Target, a bacterial WbqC family protein: MKGAIMQPYFLPYIGYFQLISAVDVFVIYDNIKYTKKGWINRNRMLSNGGDVLFSIPIKKDSDSLDVVQRKLSVDFDRAKLLNQLKGAYLKASNFDSAYRLVEKILHFDNDNLFFFIFNSVKEICAYLDIETDIKISSEIGINHRLKSQEKVIAICKEIGVNCYINSMGGVELYSSSEFKKYDIELNFLRTNISPYPQGGVNFVSHLSIIDLLMHCDKEMVKSKLKDYSLVDAKLC

Starting binder, a nanobody (VHH): DVQLVESGGGLVQPGGSLRLSCAASESIGMGEYDAWYRQGPGEQRELVAVILFEQGIKYADSVKGRFTISRDNAKNMVYLLMSNLRPEDTAVYYCNRNGDGPWGQGTQVTVSS

Structure prediction before any mutation:
Amino acid sequence: MKGAIMQPYFLPYIGYFQLISAVDVFVIYDNIKYTKKGWINRNRMLSNGGDVLFSIPIKKDSDSLDVVQRKLSVDFDRAKLLNQLKGAYLKASNFDSAYRLVEKILHFDNDNLFFFIFNSVKEICAYLDIETDIKISSEIGINHRLKSQEKVIAICKEIGVNCYINSMGGVELYSSSEFKKYDIELNFLRTNISPYPQGGVNFVSHLSIIDLLMHCDKEMVKSKLKDYSLVDAKLC
Amino acid sequence: DVQLVESGGGLVQPGGSLRLSCAASESIGMGEYDAWYRQGPGEQRELVAVILFEQGIKYADSVKGRFTISRDNAKNMVYLLMSNLRPEDTAVYYCNRNGDGPWGQGTQVTVSS
Repeated sequence: MKGAIMQPYFLPYIGYFQLISAVDVFVIYDNIKYTKKGWINRNRMLSNGGDVLFSIPIKKDSDSLDVVQRKLSVDFDRAKLLNQLKGAYLKASNFDSAYRLVEKILHFDNDNLFFFIFNSVKEICAYLDIETDIKISSEIGINHRLKSQEKVIAICKEIGVNCYINSMGGVELYSSSEFKKYDIELNFLRTNISPYPQGGVNFVSHLSIIDLLMHCDKEMVKSKLKDYSLVDAKLC
Repeated sequence: DVQLVESGGGLVQPGGSLRLSCAASESIGMGEYDAWYRQGPGEQRELVAVILFEQGIKYADSVKGRFTISRDNAKNMVYLLMSNLRPEDTAVYYCNRNGDGPWGQGTQVTVSS
């Protein structure tokens, strides 16, 4: 059984969905602290030839709270964000389908930060025909005080994962020999970013999945879900 | 392939400070990391510091408390602020994304009295 574990990210880049698509089970951390100026609630889109930030606003609260304990701001103006997206992407070749999807995501009736993001991930997976089993980390019966590599291994053991796939960000953090002690193979997913028409002069990589969805039809995006390579941990 | 170009090395006395810069040709993306490595004369290249896209940071034990890695996303720059430099910090310093090639020429740091 192949598995991966990631933080929740709002409308993340294609590599996040490549990772979901590459595994049998995908676990999202709800029981981690929210990081200010991180990427849980914000991302980048293309506007006027340059990348700009967009975000879902978070209600002010304690920095010690987990993502699942945080709420969206009552001031969240969904219509303003939708108009910003329309202004950026109205001429994109797949605007109608992509905008309808984002409109559904943004109108999800839940003010919980984690579940709002979780729904957005599931909606994009459904649009792309990704059938991976998506689990919530707090619902897995492990010692949740474990950290880093030990927490990953504990989750893998509990849910029966013997092939763990991580993004390249983990290459310097995780030890293949430690995973092998528990009969878990460790691999890393490297996203191959192939250009697509963005309506500009130079291709801008690593934007929100929304940019790709706006410019590529469903079948083109599904083909890009497969455009990655696996790196053996010993090569790193 | 992303190109990363190192600068800011030089000759400094023990206890001195230097700030290394790494100019990246592309923005860093989710699931990626930038890192500083160093290679002393006749030695293997070793990890010095890591900075993830998501702002996670790791240091080699030999530099903890003396070196600080940081990133300026607007400029696509990664920095290594080196303080309290020691002769054993003498090396060619490299920055790289994901530990993948291609490797640049690096920047020489020499710490001598």

The site combined helices, strands and loops of the target. In the binder's CDR1, M30 lay against target Y9, P12, Y13 and Y16, while Y33 covered target M168, G169, V171 and E172. CDR2 reached target K37, W39, G169, E172 and L173. Framework side chains also met target E172, and CDR3 added a salt bridge from D100 to target R190. Numbering is sequential along each chain and follows no antibody scheme. However plausible they look, all structures and binding effects here were computed, not measured.

Round 1 tried S27W in CDR1, where the serine only grazed target R44 and H206. Predicted binding was much weaker. The variant had no reliable placement on the target, so there were no new contacts to interpret. In this setting, the large indole ring may have been hard to accommodate.

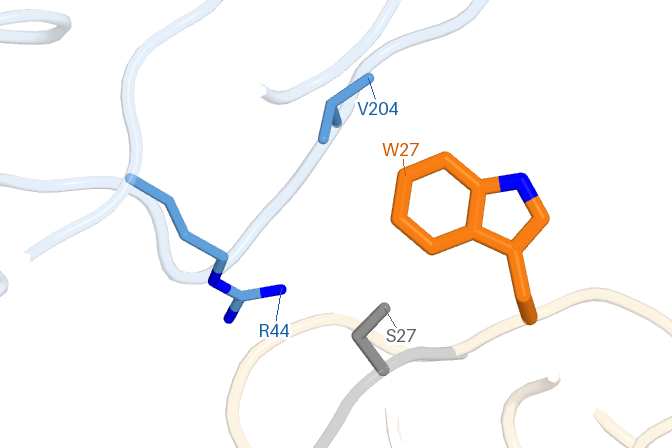
S27W laid onto the starting pose near target R44 and V204, with the old side chain gray, the new one orange and target residues blue. Only one of the repeated predictions is pictured each time, with dashes for its possible hydrogen bonds; the text follows the consensus of the predictions, so the two can differ.

Round 2 combined G31A+L52F. Binder G31 had formed backbone hydrogen bonds with target M168 and G169, and L52, in CDR2, had rested on target G169. The pair was computed to be strongly unfavorable, and its position on the target was uncertain. Both substitutions added bulk near the same target loop, but their effects could not be separated.

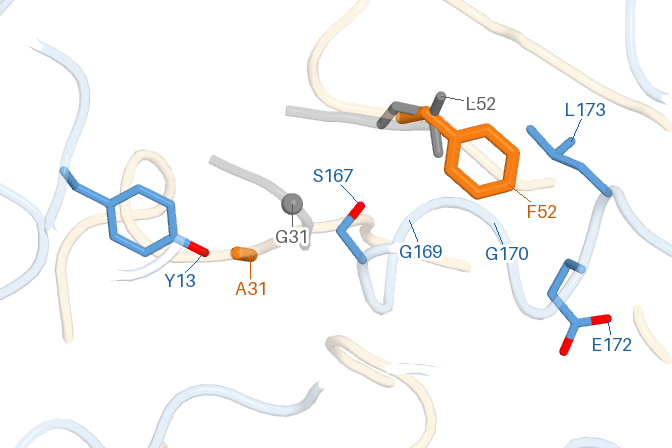
G31A+L52F laid onto the starting pose, with target Y13, S167, G169, E172 and L173.

Round 3 made G31N alone, at the glycine whose backbone paired with target M168 and G169. This variant was predicted to bind worse, again without a dependable bound structure. One possible reason was that a polar amide gave up water here without finding hydrogen-bond partners to compensate.

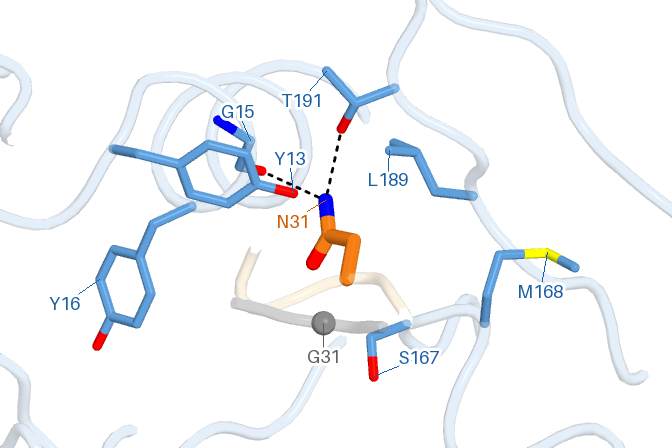
G31N among target Y13, G15, Y16, S167, M168 and L189.

Round 4 tested G31F+L52T, replacing that same glycine and the leucine that lay on target G169. Predicted binding was much stronger, and this became the working design. F31 packed against target M6, G15, L19, S167 and L189 while keeping the backbone hydrogen bond to G169, and T52 touched target L173. Binder F53 also gained target Y9, and E54 gained target Q7. Lost were the hydrogen bonds from binder M30 to target Y13 and from E32 to target H206, along with Y33's contact with target M168.

The phenyl ring appeared to fill a largely nonpolar pocket, for which alanine may have been too small and asparagine too polar. The smaller residue at 52 may also have let CDR2 settle closer. Neither substitution was tried alone, so the gain belonged to the pair.

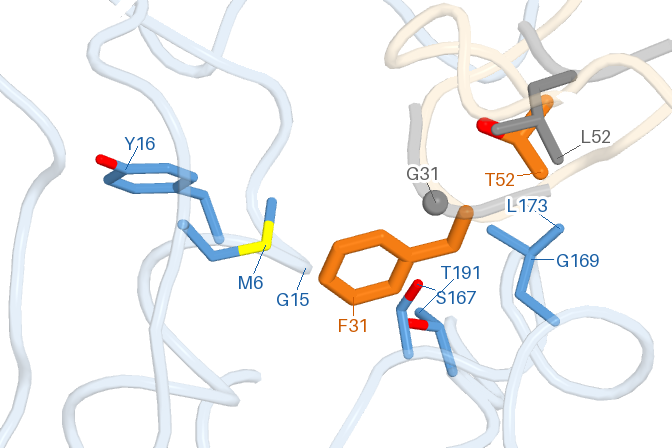
G31F+L52T with target M6, G15, Y16, S167, G169 and L173.

Round 5 introduced E32R+Y33G into this working design. Binder E32 had only skimmed target G169 and H206, whereas Y33 lay across target G169, V171 and E172. The variant was predicted to bind far worse and could not be placed with confidence. Removing the ring probably left that surface uncovered, although the charge reversal next door could also have contributed.

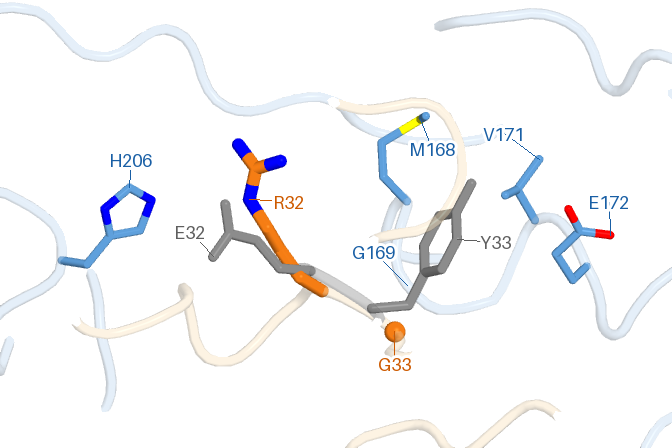
E32R+Y33G with target M168, G169, V171, E172 and H206.

In round 6, F53V shortened a CDR2 side chain that touched target Y9 and W39. The substitution was computed to be unfavorable. V53 kept W39 but no longer reached Y9. Binder M30 picked up target W39, and F31 shifted toward target Y16 and away from L19 and L189. Valine was apparently too short to span the two aromatic residues.

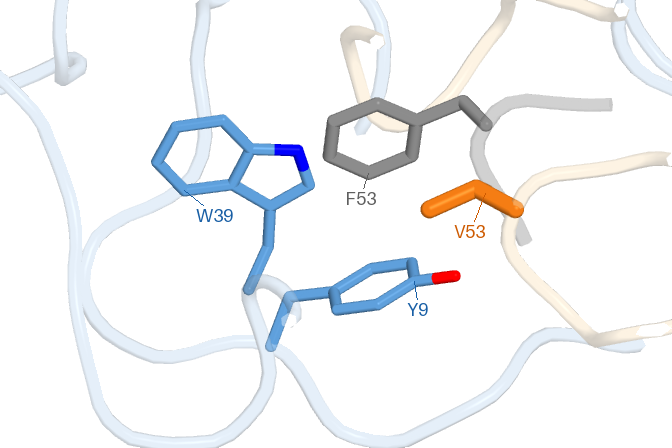
F53V with target Y9 and W39.

Round 7 made T52Y, where the threonine sat against target L173. Predicted binding became much weaker, and no trustworthy pose emerged. Taken with the phenylalanine variant of round 2, this suggested that position 52 had too little room for an aromatic ring.

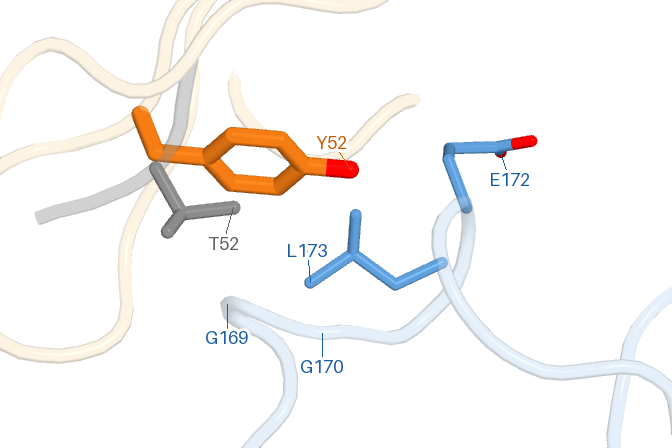
T52Y beside target G169, G170, E172 and L173.

Round 8 paired G29Y+K58I. Binder G29 had made only marginal contact with target R44 and H206, while K58 hydrogen-bonded to the backbone of target E172 and leaned on L173. This design was predicted to bind worse. Y29 packed on R44 and H206, and I58 retained L173 but had no side-chain donor for the hydrogen bond. Binder F31 also lost target L189, and E54 lost its packing on target Y9. The missing hydrogen bond or the tyrosine's bulk may have outweighed the added contact.

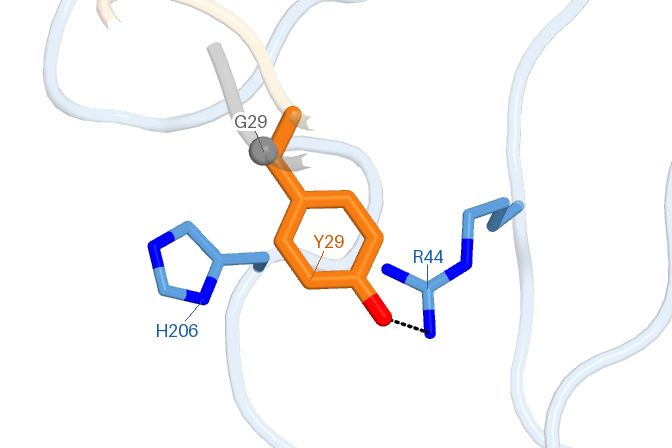
G29Y, from G29Y+K58I, with target R44 and H206.

Round 9 tried G29N by itself, at the same glycine on the fringe of target R44 and H206. Predicted binding was stronger, and N29 was carried forward. The asparagine packed against H206, although binder F31 lost target L189 and E54 gave up its packing on target Q7 and a hydrogen bond to Y9. A modest polar side chain plausibly suited this polar edge of the site, but the contacts alone did not clearly explain the gain.

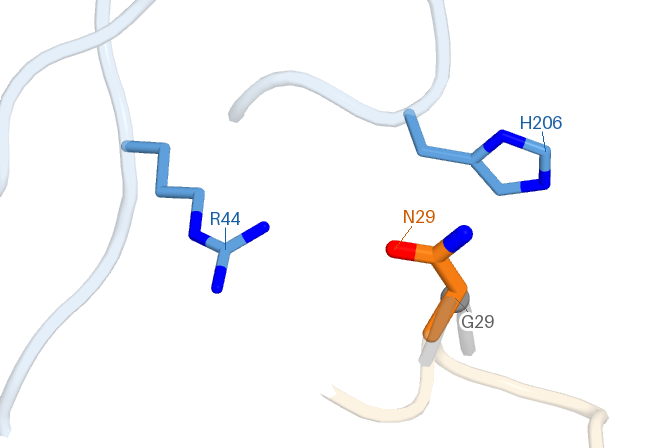
G29N with target R44 and H206.

Round 10 placed G56M in CDR2, where the glycine had scarcely reached target L173. Predicted binding was essentially unchanged, so the working design kept glycine. M56 did pack on L173, while binder E54 regained its packing on target Q7 and K58 re-formed a hydrogen bond to the backbone of target E172. The cost of immobilizing a flexible methionine may have offset these contacts.

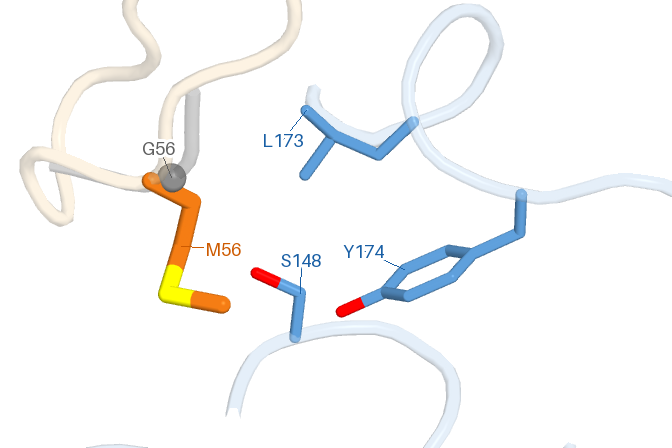
G56M near target S148, L173 and Y174.

Round 11 reversed a charge with E54R. The glutamate had been tucked against target M6 and Y9, with its backbone hydrogen-bonded to target Q7. The substitution was computed to be highly unfavorable and left the binding mode unresolved. Since the glutamate had no salt bridge to lose, arginine's length may have mattered as much as its charge.

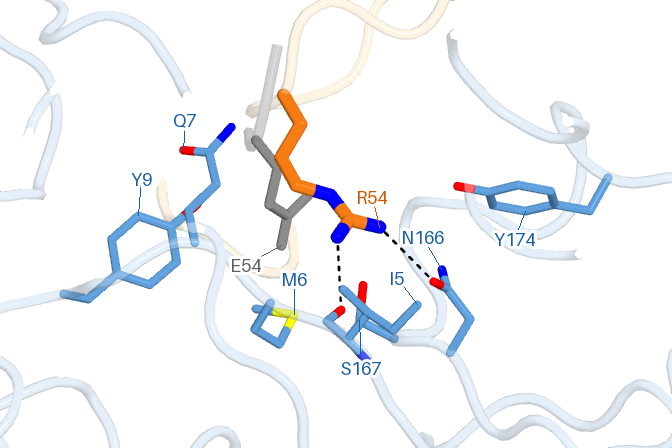
E54R with target M6, Q7, Y9, N166, S167 and Y174.

Round 12 combined N29G+M30D, restoring glycine where the asparagine touched target H206 and replacing the methionine that lay against target Y9, P12, Y13 and Y16. The variant was predicted to bind much worse, and it adopted a different pose. The G29 backbone hydrogen-bonded to target W39. D30 hydrogen-bonded to target Y13 and S167, but packed only on Y13. Reversing round 9 presumably cost something, and a short, charged carboxylate was probably a poor match for a patch of rings.

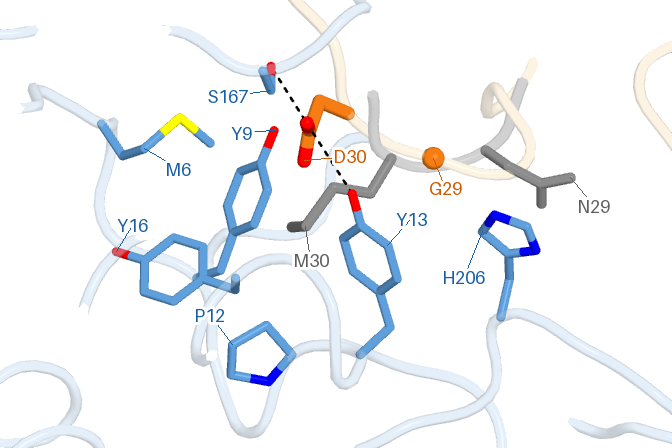
N29G+M30D with target Y9, P12, Y13, Y16, S167 and H206.

Round 13 returned to S27W, now in a design carrying N29, F31 and T52, where the serine hydrogen-bonded to target R44. Predicted binding was stronger, and W27 joined the working design. The indole packed against target W39, R44 and L53, and in this design binder N29 supplied a hydrogen bond to R44. Tryptophan's broad face suits aromatic and aliphatic neighbors as well as the flat end of an arginine. The contrast with round 1 suggested that the intervening substitutions had positioned or anchored CDR1 so that the ring could use this surface.

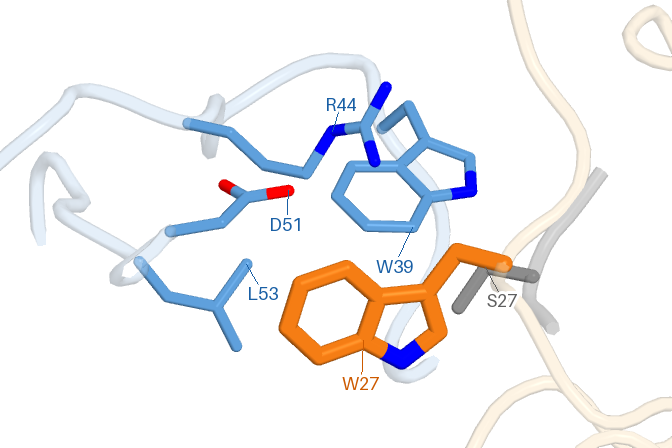
S27W with target W39, R44, D51 and L53.

Round 14 tested N29L+Y33Q. Binder N29 had hydrogen-bonded to target R44 and touched H206, and Y33 had covered target G169, V171 and E172. Predicted binding was far weaker. L29 kept H206 but could not make the hydrogen bond, while Q33 kept G169 and E172 but lost V171. New contacts from the binder's I28 backbone to target W39, and from F31 to target Y13 and Y16, did not compensate. Losing either the amide at 29 or the ring at 33 could have been responsible.

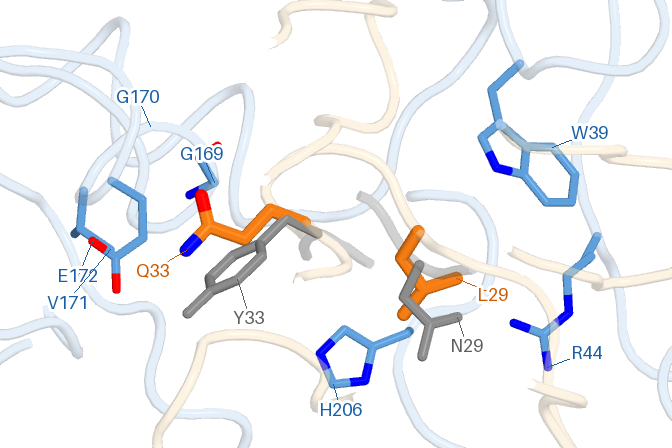
N29L+Y33Q with target W39, R44, G169, V171, E172 and H206.

Round 15 made I28F+F53L. Binder I28 had only brushed target W39, and F53 had bridged target Y9 and W39. Together the substitutions were computed to be strongly unfavorable. F28 hydrogen-bonded to W39 through its backbone, with no packing from its ring, and L53 held Y9 but lost W39. Binder E54 traded its backbone hydrogen bond to target Q7 for a hydrogen bond to Y9, F31 reached target Y16, and framework N73 bonded to the backbone of target K36. Like valine, leucine failed to span both aromatic residues, a likely cost, though F28 may have added its own.

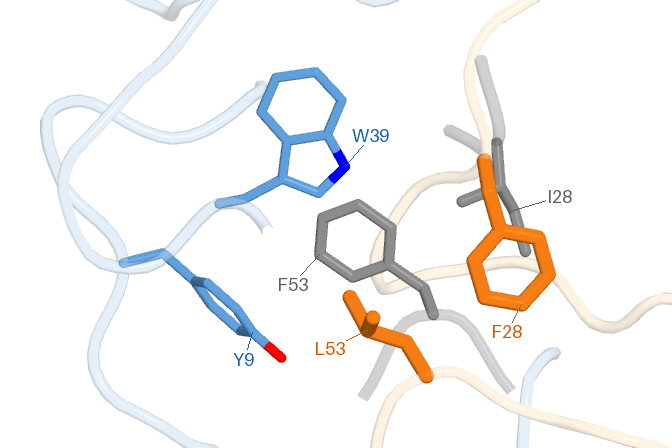
I28F+F53L with target Y9 and W39.

Round 16 tried M30H+Y33F, changing the methionine on target Y9, P12, Y13 and Y16 and the tyrosine on target G169, V171 and E172. This design was predicted to bind much worse. H30 kept Y9, P12 and Y13 but exchanged Y16 for W39, whereas F33 retained the tyrosine's packing partners. Binder N29 lost its hydrogen bond to target R44 and N73 left target K37, while E54 gained a hydrogen bond to target Y9. A rigid, polar imidazole may have fitted less well than methionine, but a role for the missing tyrosine hydroxyl could not be excluded.

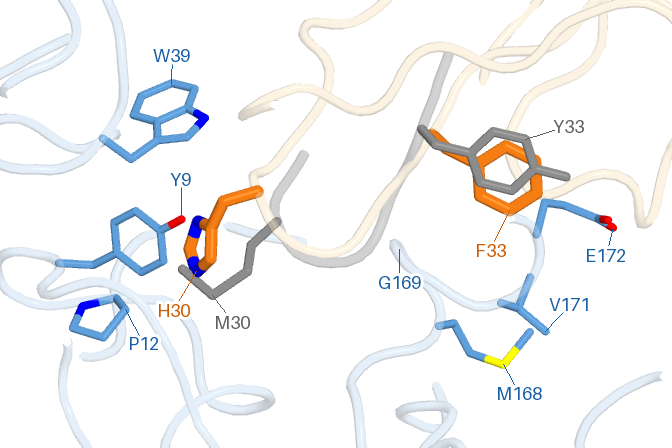
M30H+Y33F with target Y9, P12, W39, G169, V171 and E172.

The best design overall came from round 13 and carried S27W+G29N+G31F+L52T. Its modelled interface was confident, and its predicted binding was much stronger than that of the starting nanobody.

Final sequence: DVQLVESGGGLVQPGGSLRLSCAASEWINMFEYDAWYRQGPGEQRELVAVITFEQGIKYADSVKGRFTISRDNAKNMVYLLMSNLRPEDTAVYYCNRNGDGPWGQGTQVTVSS

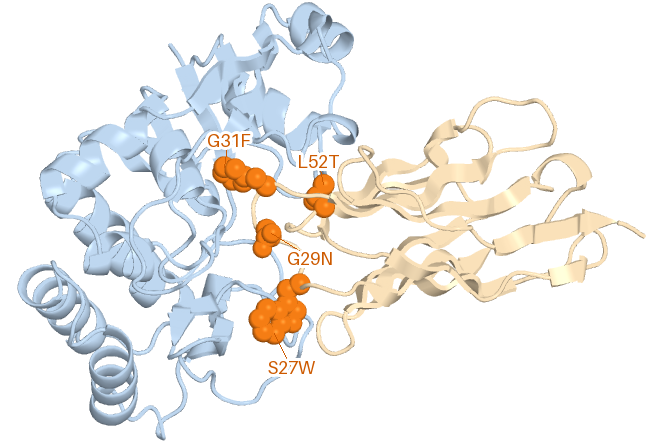
The whole final complex, with the target pale blue, the binder pale orange and side chains that differ from the start as orange spheres.

The predictions favored an interface carried by CDR1 and supported by CDR2. In CDR1, they favored phenylalanine at 31 in the pocket formed by target M6, G15, L19 and S167, a flexible nonpolar methionine at 30 against target Y9, P12, Y13 and Y16, and tyrosine at 33 over target G169, V171 and E172. A small polar residue at 29 suited target R44 and H206. Tryptophan at 27, against target W39, R44 and L53, helped only once the other substitutions were present. In CDR2, the preferred residues were a compact threonine at 52 beside target L173, phenylalanine at 53 spanning target Y9 and W39, and glutamate at 54 against target M6, Q7 and Y9.

Single substitutions argued against asparagine at 31, tyrosine at 52, valine at 53 and arginine at 54. Paired ones cautioned, less decisively, against polar or charged residues at 30 and against replacing Y33. Extra contact at 56 brought no predicted benefit.